The target is an SgcJ/EcaC family oxidoreductase from Actinomycetes.

Target sequence: MVGLFERQAATWNAGDAAGYAACFTLDAEYVTWVGTRYRGRADIERSHAALFRRFLRGTTMRWEIISVRTLAGGTAVVLTRGDVAKPRPRRLTRVQTYVVVDSPEGLQVASFHNTRRRPLIESLSFRAAPQTRPAG

Starting nanobody, numbered sequentially along the chain: QVQLQESGGGLVQAGGSLRLSCAASGSISDDRTMGWYRQAPGKQRELVAAISLLRSPIYANSVKGRFTISRDNAANTVYLQMNSLKPEDTAVYYCNVRVYGYSGKKDDYWGQGTQVTVSS

Structure prediction before any mutation:
């Protein structure tokens, strides 16, 4: 699992859109923190090639695994904290879900969903409805 | 790179057991497949068993139910427990590690091999 995220970060940090997209399955689902959906490796590569030349230029990726839940059929659900920033993230403001498959080509991401934490909204919600606080 | 140290081979009577070990050293990704191949005299090298991070182990049909592959991820070590050994299992056993690089490259690393001889 760590090797997949190391490879993902290395390709991002190099601005290598083809290498980054190769971490995903051919038909992968990719949802950004703003809700943009890319469908398939080719769309992930094309979009990130443009982003690495502009808005993501010089950014580095950091990540931290929260949990790994193994499923049947060589599949895992992986929760992460992560972020990208220039030169590097000081905080990990994203919470992410990965569906990872073990294929003949190694571990690949079949689905990625990125969420930005909103701690002020979260705190207000918990004050107004304490029953919504997570148990764990 | 990756260096592989095999151990556990030897001479055993039919019906006996052996346990092969292969320790991988160096910089190694946990995104890998580890396994055992064997080559008998005059034959091609064949897959015996393989194990990856998320998939169930795979076995050659000739060893199913008799051989068990396992791993110790902390020690970067793969094991082959060989039970109910037959003379047909006589071969040089090779450890293999396949590491998946970015852009779809696969790098294979091989041990030097360990002899397993099963006498009648």
């Amino acid at each position: 699992m760590v090797g997949l995220f190391e490879r993902q970060a290395a390709t991002w940090n190099a601005g290598d859109a083809a290498g980054y997209a190769a971490c995903f399955t051919l038909d992968a689902e990719y949802v950004t923190w703003v809700g943009t959906r890319y469908r398939g490796r080719a769309d992930i590569e094309r979009s990130h090639a443009a982003l690495f030349r502009r808005f993501l230029r010089g950014t580095t990726m950091r990540w931290e695994i929260i949990s790994v839940r193994t499923l049947a059929g060589g599949t895992a659900v992986v929760l992460t904290r992560g972020d990208v920033a220039k030169p590097r993230p000081r905080r990990l403001t994203r919470v992410q879900t990965y569906v990872v498959v073990d294929s003949p080509e190694g571990l690949q991401v079949a689905s990625f969903h990125n969420t930005r934490r909103r701690p002020l909204i979260e705190s207000l919600s918990f004050r107004a409805a304490p029953q919504t606080r997570p148990a764990g | 790179q990756v260096q592989l140290q095999e151990s556990g081979g030897g001479l055993v009577q039919a019906g006996g057991s052996l346990r092969l070990s292969c320790a991988a050293s160096g910089s190694i990704s946990d995104d890998r497949t580890m396994g055992w191949y064997r080559q008998a005299p005059g034959k091609q090298r064949e897959l015996v068993a393989a194990i990856s991070l998320l998939r169930s182990p795979i076995y050659a049909n000739s060893v199913k139910g008799r051989f068990t592959i396992s791993r110790d991820n902390a020690a970067n070590t793969v094991y082959l427990q060989m039970n109910s050994l037959k003379p047909e299992d006589t071969a040089v056993y090779y450890c293999n590690v396949r590491v998946y690089g970015y852009s779809g490259k696969k790098d294979d690393y091989w041990g030097q091999g360990t002899q397993v001889t099963v006498s009648s």

All structures and effects described here came from computational prediction and may not reflect real binding.

Introduced into the starting design, S52G and L54M in CDR2 produced a predicted loss in binding. The binder's Ser52 had hydrogen-bonded to the target's Asp102, while Leu54 had nestled among the target's Gly74, Thr75, Ala76, Asp102 and Leu107. Glycine lacks a hydroxyl, and methionine is longer and more flexible than leucine, so either could have mattered. The variant could not be placed reliably on the target and was dropped.

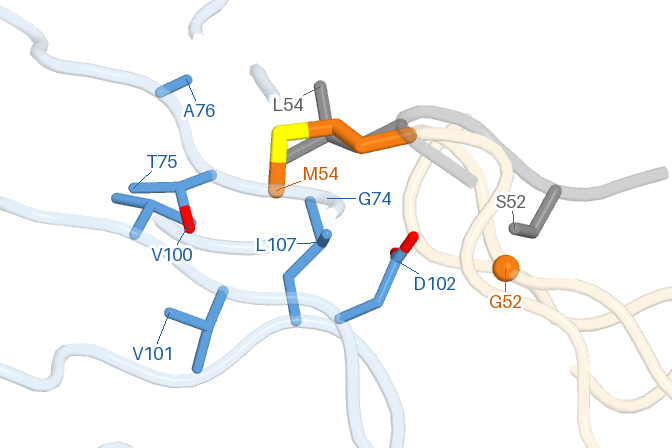
S52G and L54M near the target's Ala76, Asp102 and Leu107, with old side chains gray, new ones orange and target residues blue. In every panel, a dashed line is a polar contact in that particular model; only those that persist from model to model count as bonds in the text.

The pair D31F in CDR1 and R55T in CDR2 compromised the predicted affinity. The binder's Asp31 had formed a salt bridge with the target's Arg7 and a hydrogen bond to the backbone of Leu107, neither of which a phenyl ring can make. Threonine also lacked the reach of Arg55, which had hydrogen-bonded to the target's Asp102 backbone. No dependable pose emerged, and the starting design stayed.

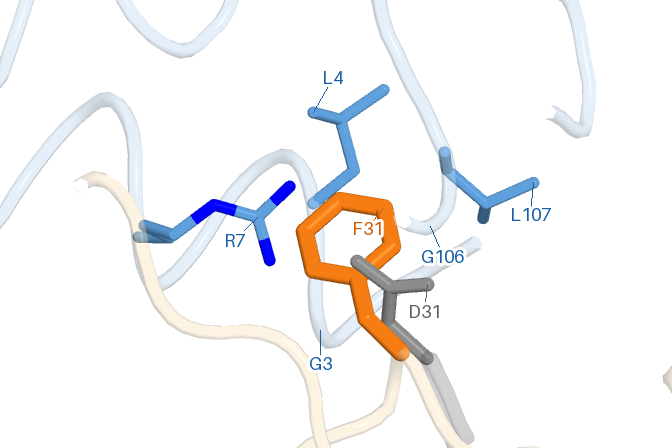
D31F, overlaid on the earlier pose, near the target's Gly3, Arg7 and Leu107.

With Y102A in CDR3, the binder's modelled hold on the target tightened. Tyr102 had rested against the target's Thr11 and Asp16, hydrogen-bonding to the latter, whereas alanine only grazed Arg7 and Thr11. Elsewhere, the binder's Arg55 gained a salt bridge to the target's Asp102. Removing the ring may have let the binder settle more comfortably, a reminder that a residue can make contacts without helping overall. This became the best design so far.

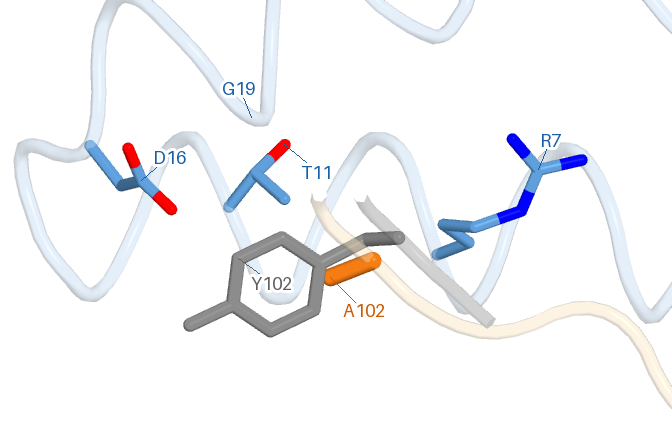
Y102A beside the target's Arg7, Thr11 and Asp16.

As far as predicted binding went, D30S in CDR1 with L54F in CDR2 was highly detrimental. The binder's Asp30 had hydrogen-bonded to the backbone of the target's Met1, Val2 and Gly3. Serine is shorter and uncharged, and phenylalanine may have been too bulky for the space Leu54 filled. The variant had no reliable pose, and neither substitution was kept.

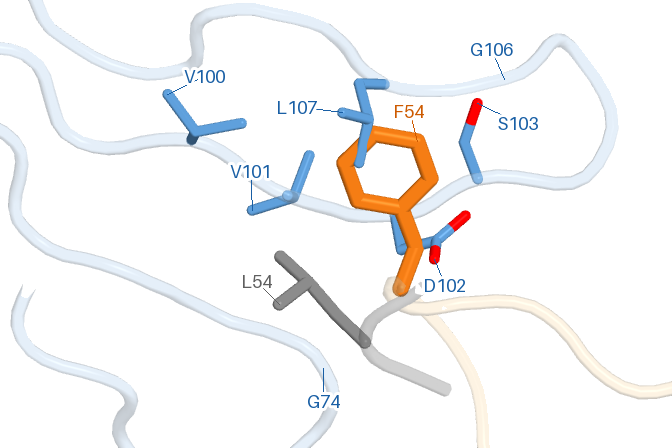
L54F, overlaid on the earlier pose, near the target's Gly74, Val100, Asp102 and Leu107.

With R55Y installed in CDR2, the binder was predicted to be far inferior to the best design so far. Arg55 had lain against the target's Asp102 and paired with its charge. Tyrosine replaced that flexible, positive side chain with a rigid, neutral ring, and no convincing complex was found. Lost charge or awkward shape could explain this, and arginine was retained.

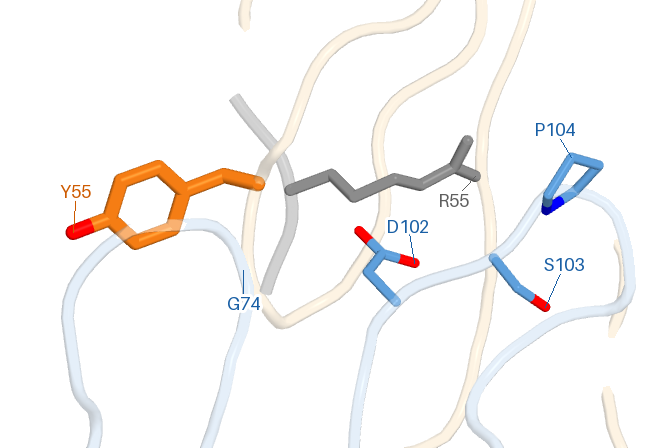
R55Y near the target's Asp102, Ser103 and Pro104.

Introduced into the best design so far, L54H in CDR2 and G101A in CDR3 produced a large loss in computed binding. Histidine brought a polar ring to the largely nonpolar site of Leu54. The binder's Gly101 had only brushed the target's Arg7, though adding a methyl group could have restricted the loop. Without a trustworthy pose the effects could not be separated, and both were discarded.

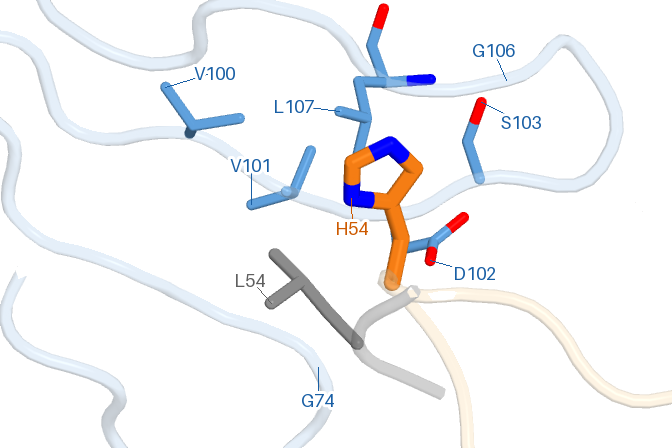
L54H, overlaid on the earlier pose, near the target's Gly74, Val100, Asp102 and Leu107.

Putting D31P into CDR1 and R55Q into CDR2 severely compromised the expected affinity. Both removed a charge that had been paired, the binder's Asp31 with the target's Arg7 and the binder's Arg55 with the target's Asp102. Proline also constrains the backbone and might have distorted CDR1. The variant's placement was uncertain, and it was set aside.

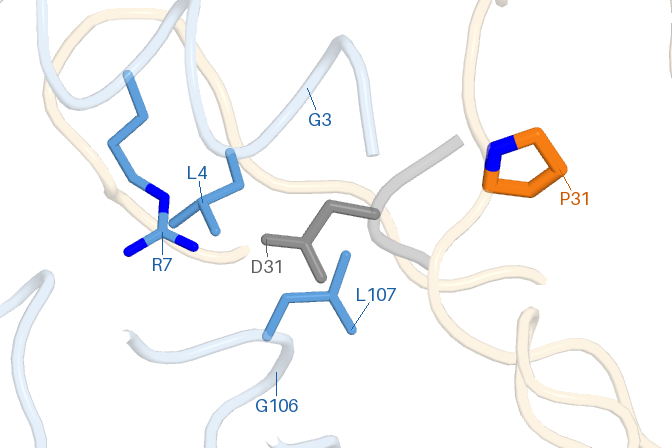
D31P, overlaid on the earlier pose, near the target's Gly3, Arg7 and Leu107.

With D30M in CDR1 and R55K in CDR2, the predicted hold loosened greatly. Lysine preserved the positive charge that had faced the target's Asp102, though not arginine's broad hydrogen-bonding group. Methionine could not reproduce the bonds from Asp30 to the target's first residues. Keeping the charge at position 55 was therefore not enough to preserve a credible pose in this pair, which was rejected.

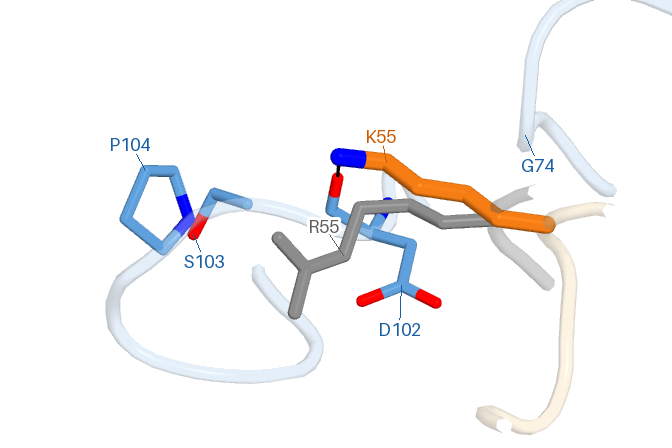
R55K near the target's Asp102, Ser103 and Pro104.

For predicted binding, D30S alone in CDR1 was strongly detrimental and was not kept. No reliable pose survived the loss of the Asp30 carboxylate, which had bonded to the backbone of the target's Met1, Val2 and Gly3. Backbone NH groups at the start of a helix lack partners within it, and aspartate is well suited to capping them. Serine probably did this less well. Since D30S sufficed for a large loss, its earlier pairing revealed little about L54F.

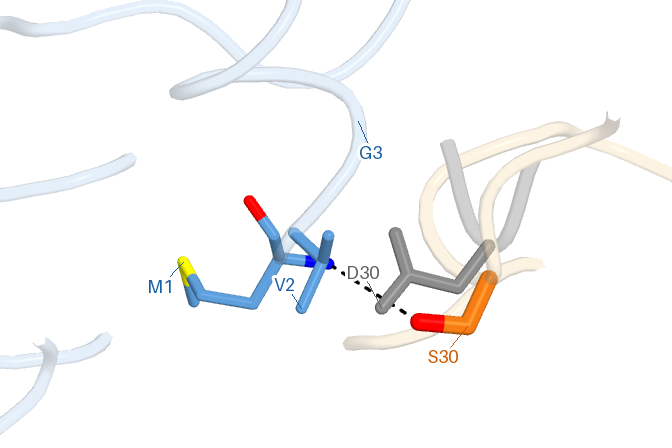
D30S beside the target's Met1, Val2 and Gly3.

With Y100F and K106F installed in CDR3, the binder was expected to be much inferior. Its Tyr100 had leaned on the target's Glu105 and Gly106, and its Lys106 had lightly touched Pro104. The pair removed a hydroxyl and a positive charge beside an acidic loop, which may prefer polar neighbours. No dependable pose was available to test that idea, and both original residues stayed.

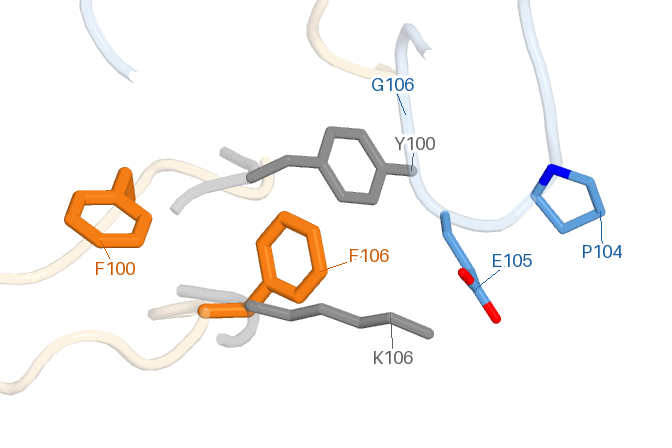
Y100F and K106F, overlaid on the earlier pose, near the target's Pro104, Glu105 and Gly106.

Introduced into the best design so far, S52G in CDR2 and G104R in CDR3 produced a large predicted gain in binding, and both were carried forward. Arg104 reached the target's Ala22, where glycine had made no steady contact. Gly52 gave up serine's hydrogen bond to the target's Asp102, but the binder's Ser56 gained a backbone bond to that residue, and Leu54 now also touched the target's Val100 and Val101. The binder's Leu53 lost contact with Met1, and Arg55 lost its packing and salt bridge with Asp102, so that bridge was dispensable here. CDR2 may have seated more closely, although neither substitution could be credited alone.

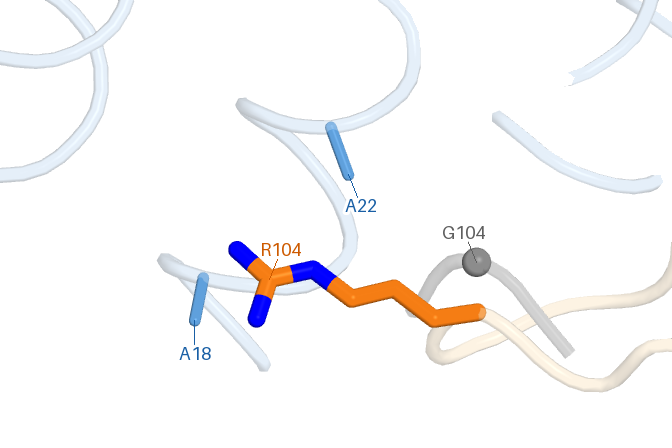
G104R near the target's Ala18 and Ala22.

Introduced into this binder, L54Y in CDR2 badly compromised the predicted affinity and was dropped. Leu54 had occupied a pocket bordered by the target's Gly74 to Ala76, Val100 to Asp102, and Leu107. With tyrosine there, no reliable pose was found. As the only substitution, it showed that this position mattered, probably because a large, hydroxyl-tipped ring could not fit where leucine did.

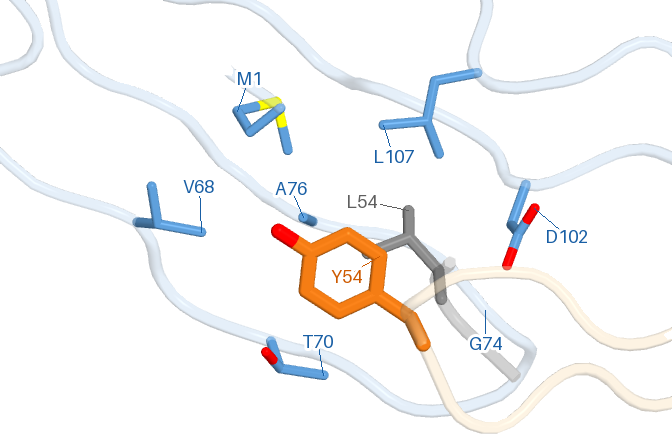
L54Y near the target's Gly74, Ala76, Asp102 and Leu107.

With D31S in CDR1 and R104A in CDR3, the computed hold loosened sharply. Ser31 only skimmed the target, lacking aspartate's salt bridge to Arg7 and bond to the Leu107 backbone, and Ala104 scarcely reached the target's Ala22. The binder's Asp30, Leu54 and Ser103 also lost contacts with the target's Val2, Val100 and Asp16, respectively. A new hydrogen bond from the binder's Tyr100 to the target's Glu105 backbone apparently did not compensate, and neither substitution was kept.

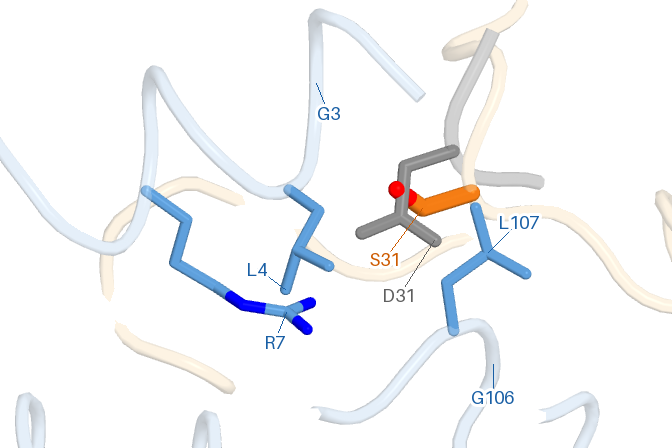
D31S near the target's Gly3, Arg7 and Leu107.

In terms of modelled binding, G52N with L54D in CDR2 was very detrimental. Asparagine added bulk where Gly52 had sat just within reach of the target's Asp102. Aspartate put a negative charge into the leucine's pocket, next to that same acidic residue. Crowding, repulsion or the cost of burying a charge could account for the lack of a clear pose, and the pair was discarded.

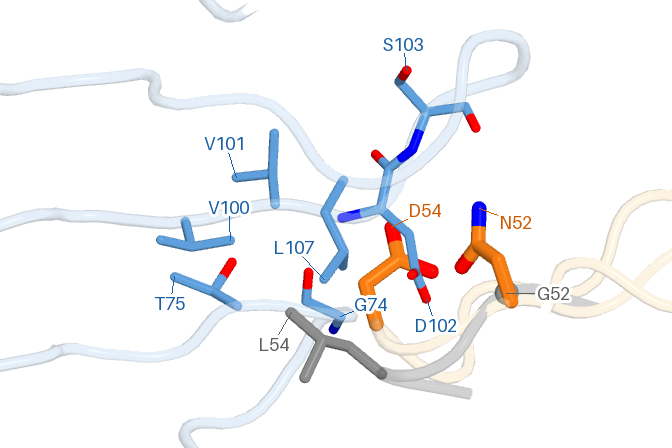
G52N and L54D, overlaid on the earlier pose, near the target's Gly74, Val100, Asp102 and Leu107.

With D30E in CDR1 and I58Y in CDR2 installed, the binder was predicted to be far inferior, and the pair was dropped. Glu30 kept the charge but lost the backbone hydrogen bonds, making only glancing contact with the target's Met1 and Val2. Position 58 made no steady contact before or after. The binder's Tyr100 gained contacts with the target's Arg7 and Gly106, and Arg104 with Ala18. Glutamate's extra length probably misplaced the carboxylate, though an indirect effect of I58Y could not be excluded.

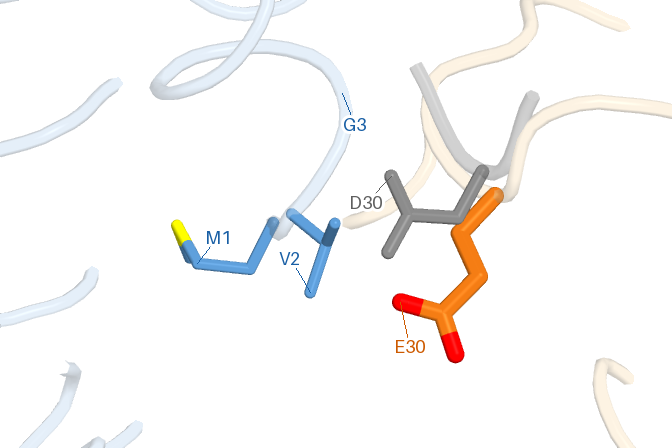
D30E beside the target's Met1, Val2 and Gly3.

Introduced into the best design so far, L53T in CDR2 and G101L in CDR3 produced a gain in predicted binding, and both were kept. Thr53 retained the backbone bond to the target's Asp102 and the packing against Leu107, while Leu101, like glycine, only grazed the target's Arg7. The binder's Asp31 gained packing against the target's Gly106, and Tyr100 gained packing against Arg7 while losing a bond to the Pro104 backbone. These small shifts did not clearly explain the gain.

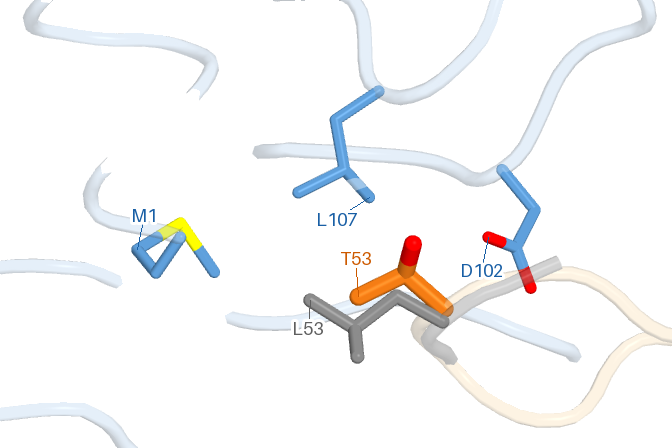
L53T near the target's Met1, Asp102 and Leu107.

The lone substitution L54E in CDR2 severely compromised the expected affinity, so leucine stayed. Glutamate brought a carboxylate to a site where Leu54 had packed against the target's Ala76, Val100, Val101 and Leu107, with acidic Asp102 alongside. Such a pocket would probably offer little in return for stripping water from a charge, and the variant had no credible pose.

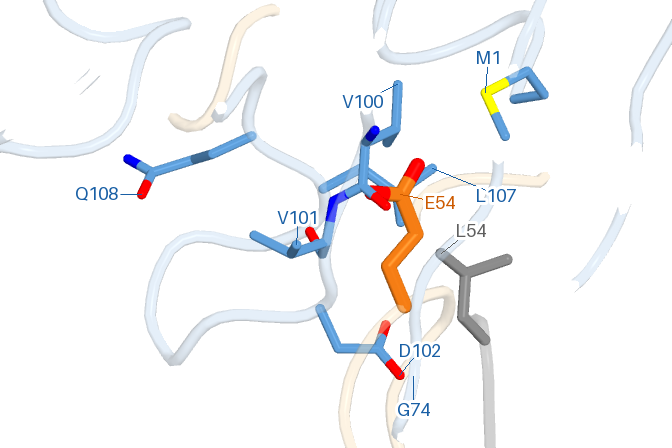
L54E, overlaid on the earlier pose, near the target's Val100, Asp102 and Leu107.

With L54V in CDR2 and Y100E in CDR3, the predicted hold loosened greatly. Valine is nonpolar but shorter than leucine and may have underfilled the pocket. Glutamate removed the Tyr100 ring, which had packed against the target's Arg7, Glu105 and Gly106, and risked repelling Glu105. Either could explain the absence of a reliable pose, and neither was kept.

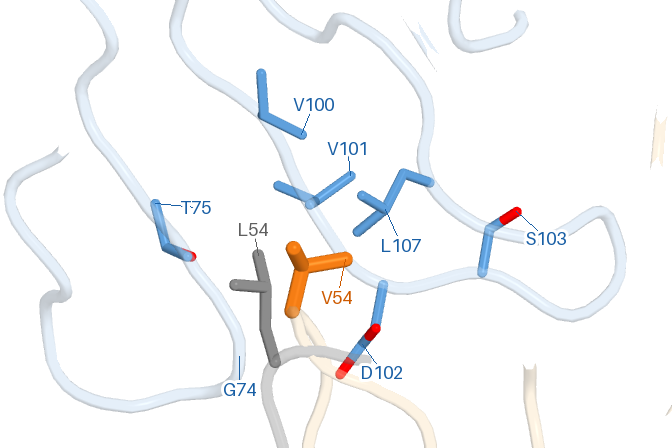
L54V, overlaid on the earlier pose, near the target's Gly74, Val100, Asp102 and Leu107.

The best design overall carried S52G, L53T, G101L, Y102A and G104R. It was predicted to bind far better than the starting nanobody, with a confidently modelled interface.

Final sequence: QVQLQESGGGLVQAGGSLRLSCAASGSISDDRTMGWYRQAPGKQRELVAAIGTLRSPIYANSVKGRFTISRDNAANTVYLQMNSLKPEDTAVYYCNVRVYLASRKKDDYWGQGTQVTVSS

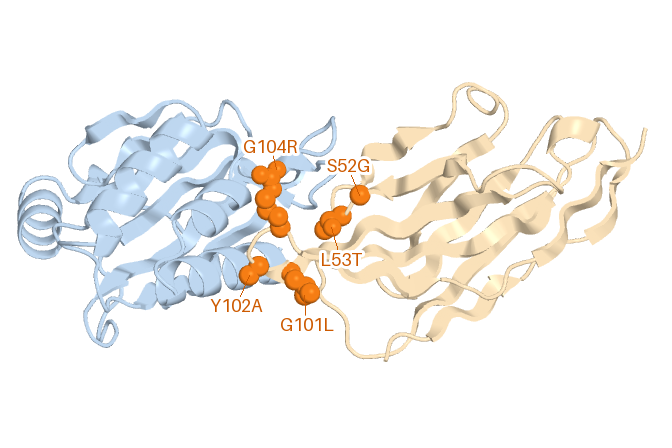
The final complex, with the target pale blue, the binder pale orange and side chains that differ from the start shown as orange spheres.

For this target, the predictions favored a pair of aspartates in CDR1: Asp30 to cap the backbone of the target's Met1 to Gly3, and Asp31 to engage Arg7 and the Leu107 backbone. Every variant replacing either fared worse, though only D30S was tested alone. In CDR2 they favored a medium-sized, nonpolar leucine at 54, filling the pocket near the target's Ala76, Val100 and Leu107, with the backbone of binder residues 53 to 56 and the Ser56 side chain bonding to the target's Asp102. Gly52 and Thr53 suited this arrangement, and no variant replacing Arg55 helped, even though its salt bridge was eventually lost.

In CDR3, the predictions favored Tyr100 against the target's Arg7, Glu105 and Gly106, and a small alanine at 102. The binder's Ser103 and Lys106 supplied polar partners for the target's Asp16 and Glu105. Its Arg104 reached the target's Ala22, although it lay near the like charge of Arg41 and its benefit was never isolated. The clearest things to avoid, by these predictions, were a bulky ring or negative charge at 54, tyrosine at 55 or 102, and giving up the aspartate at 30.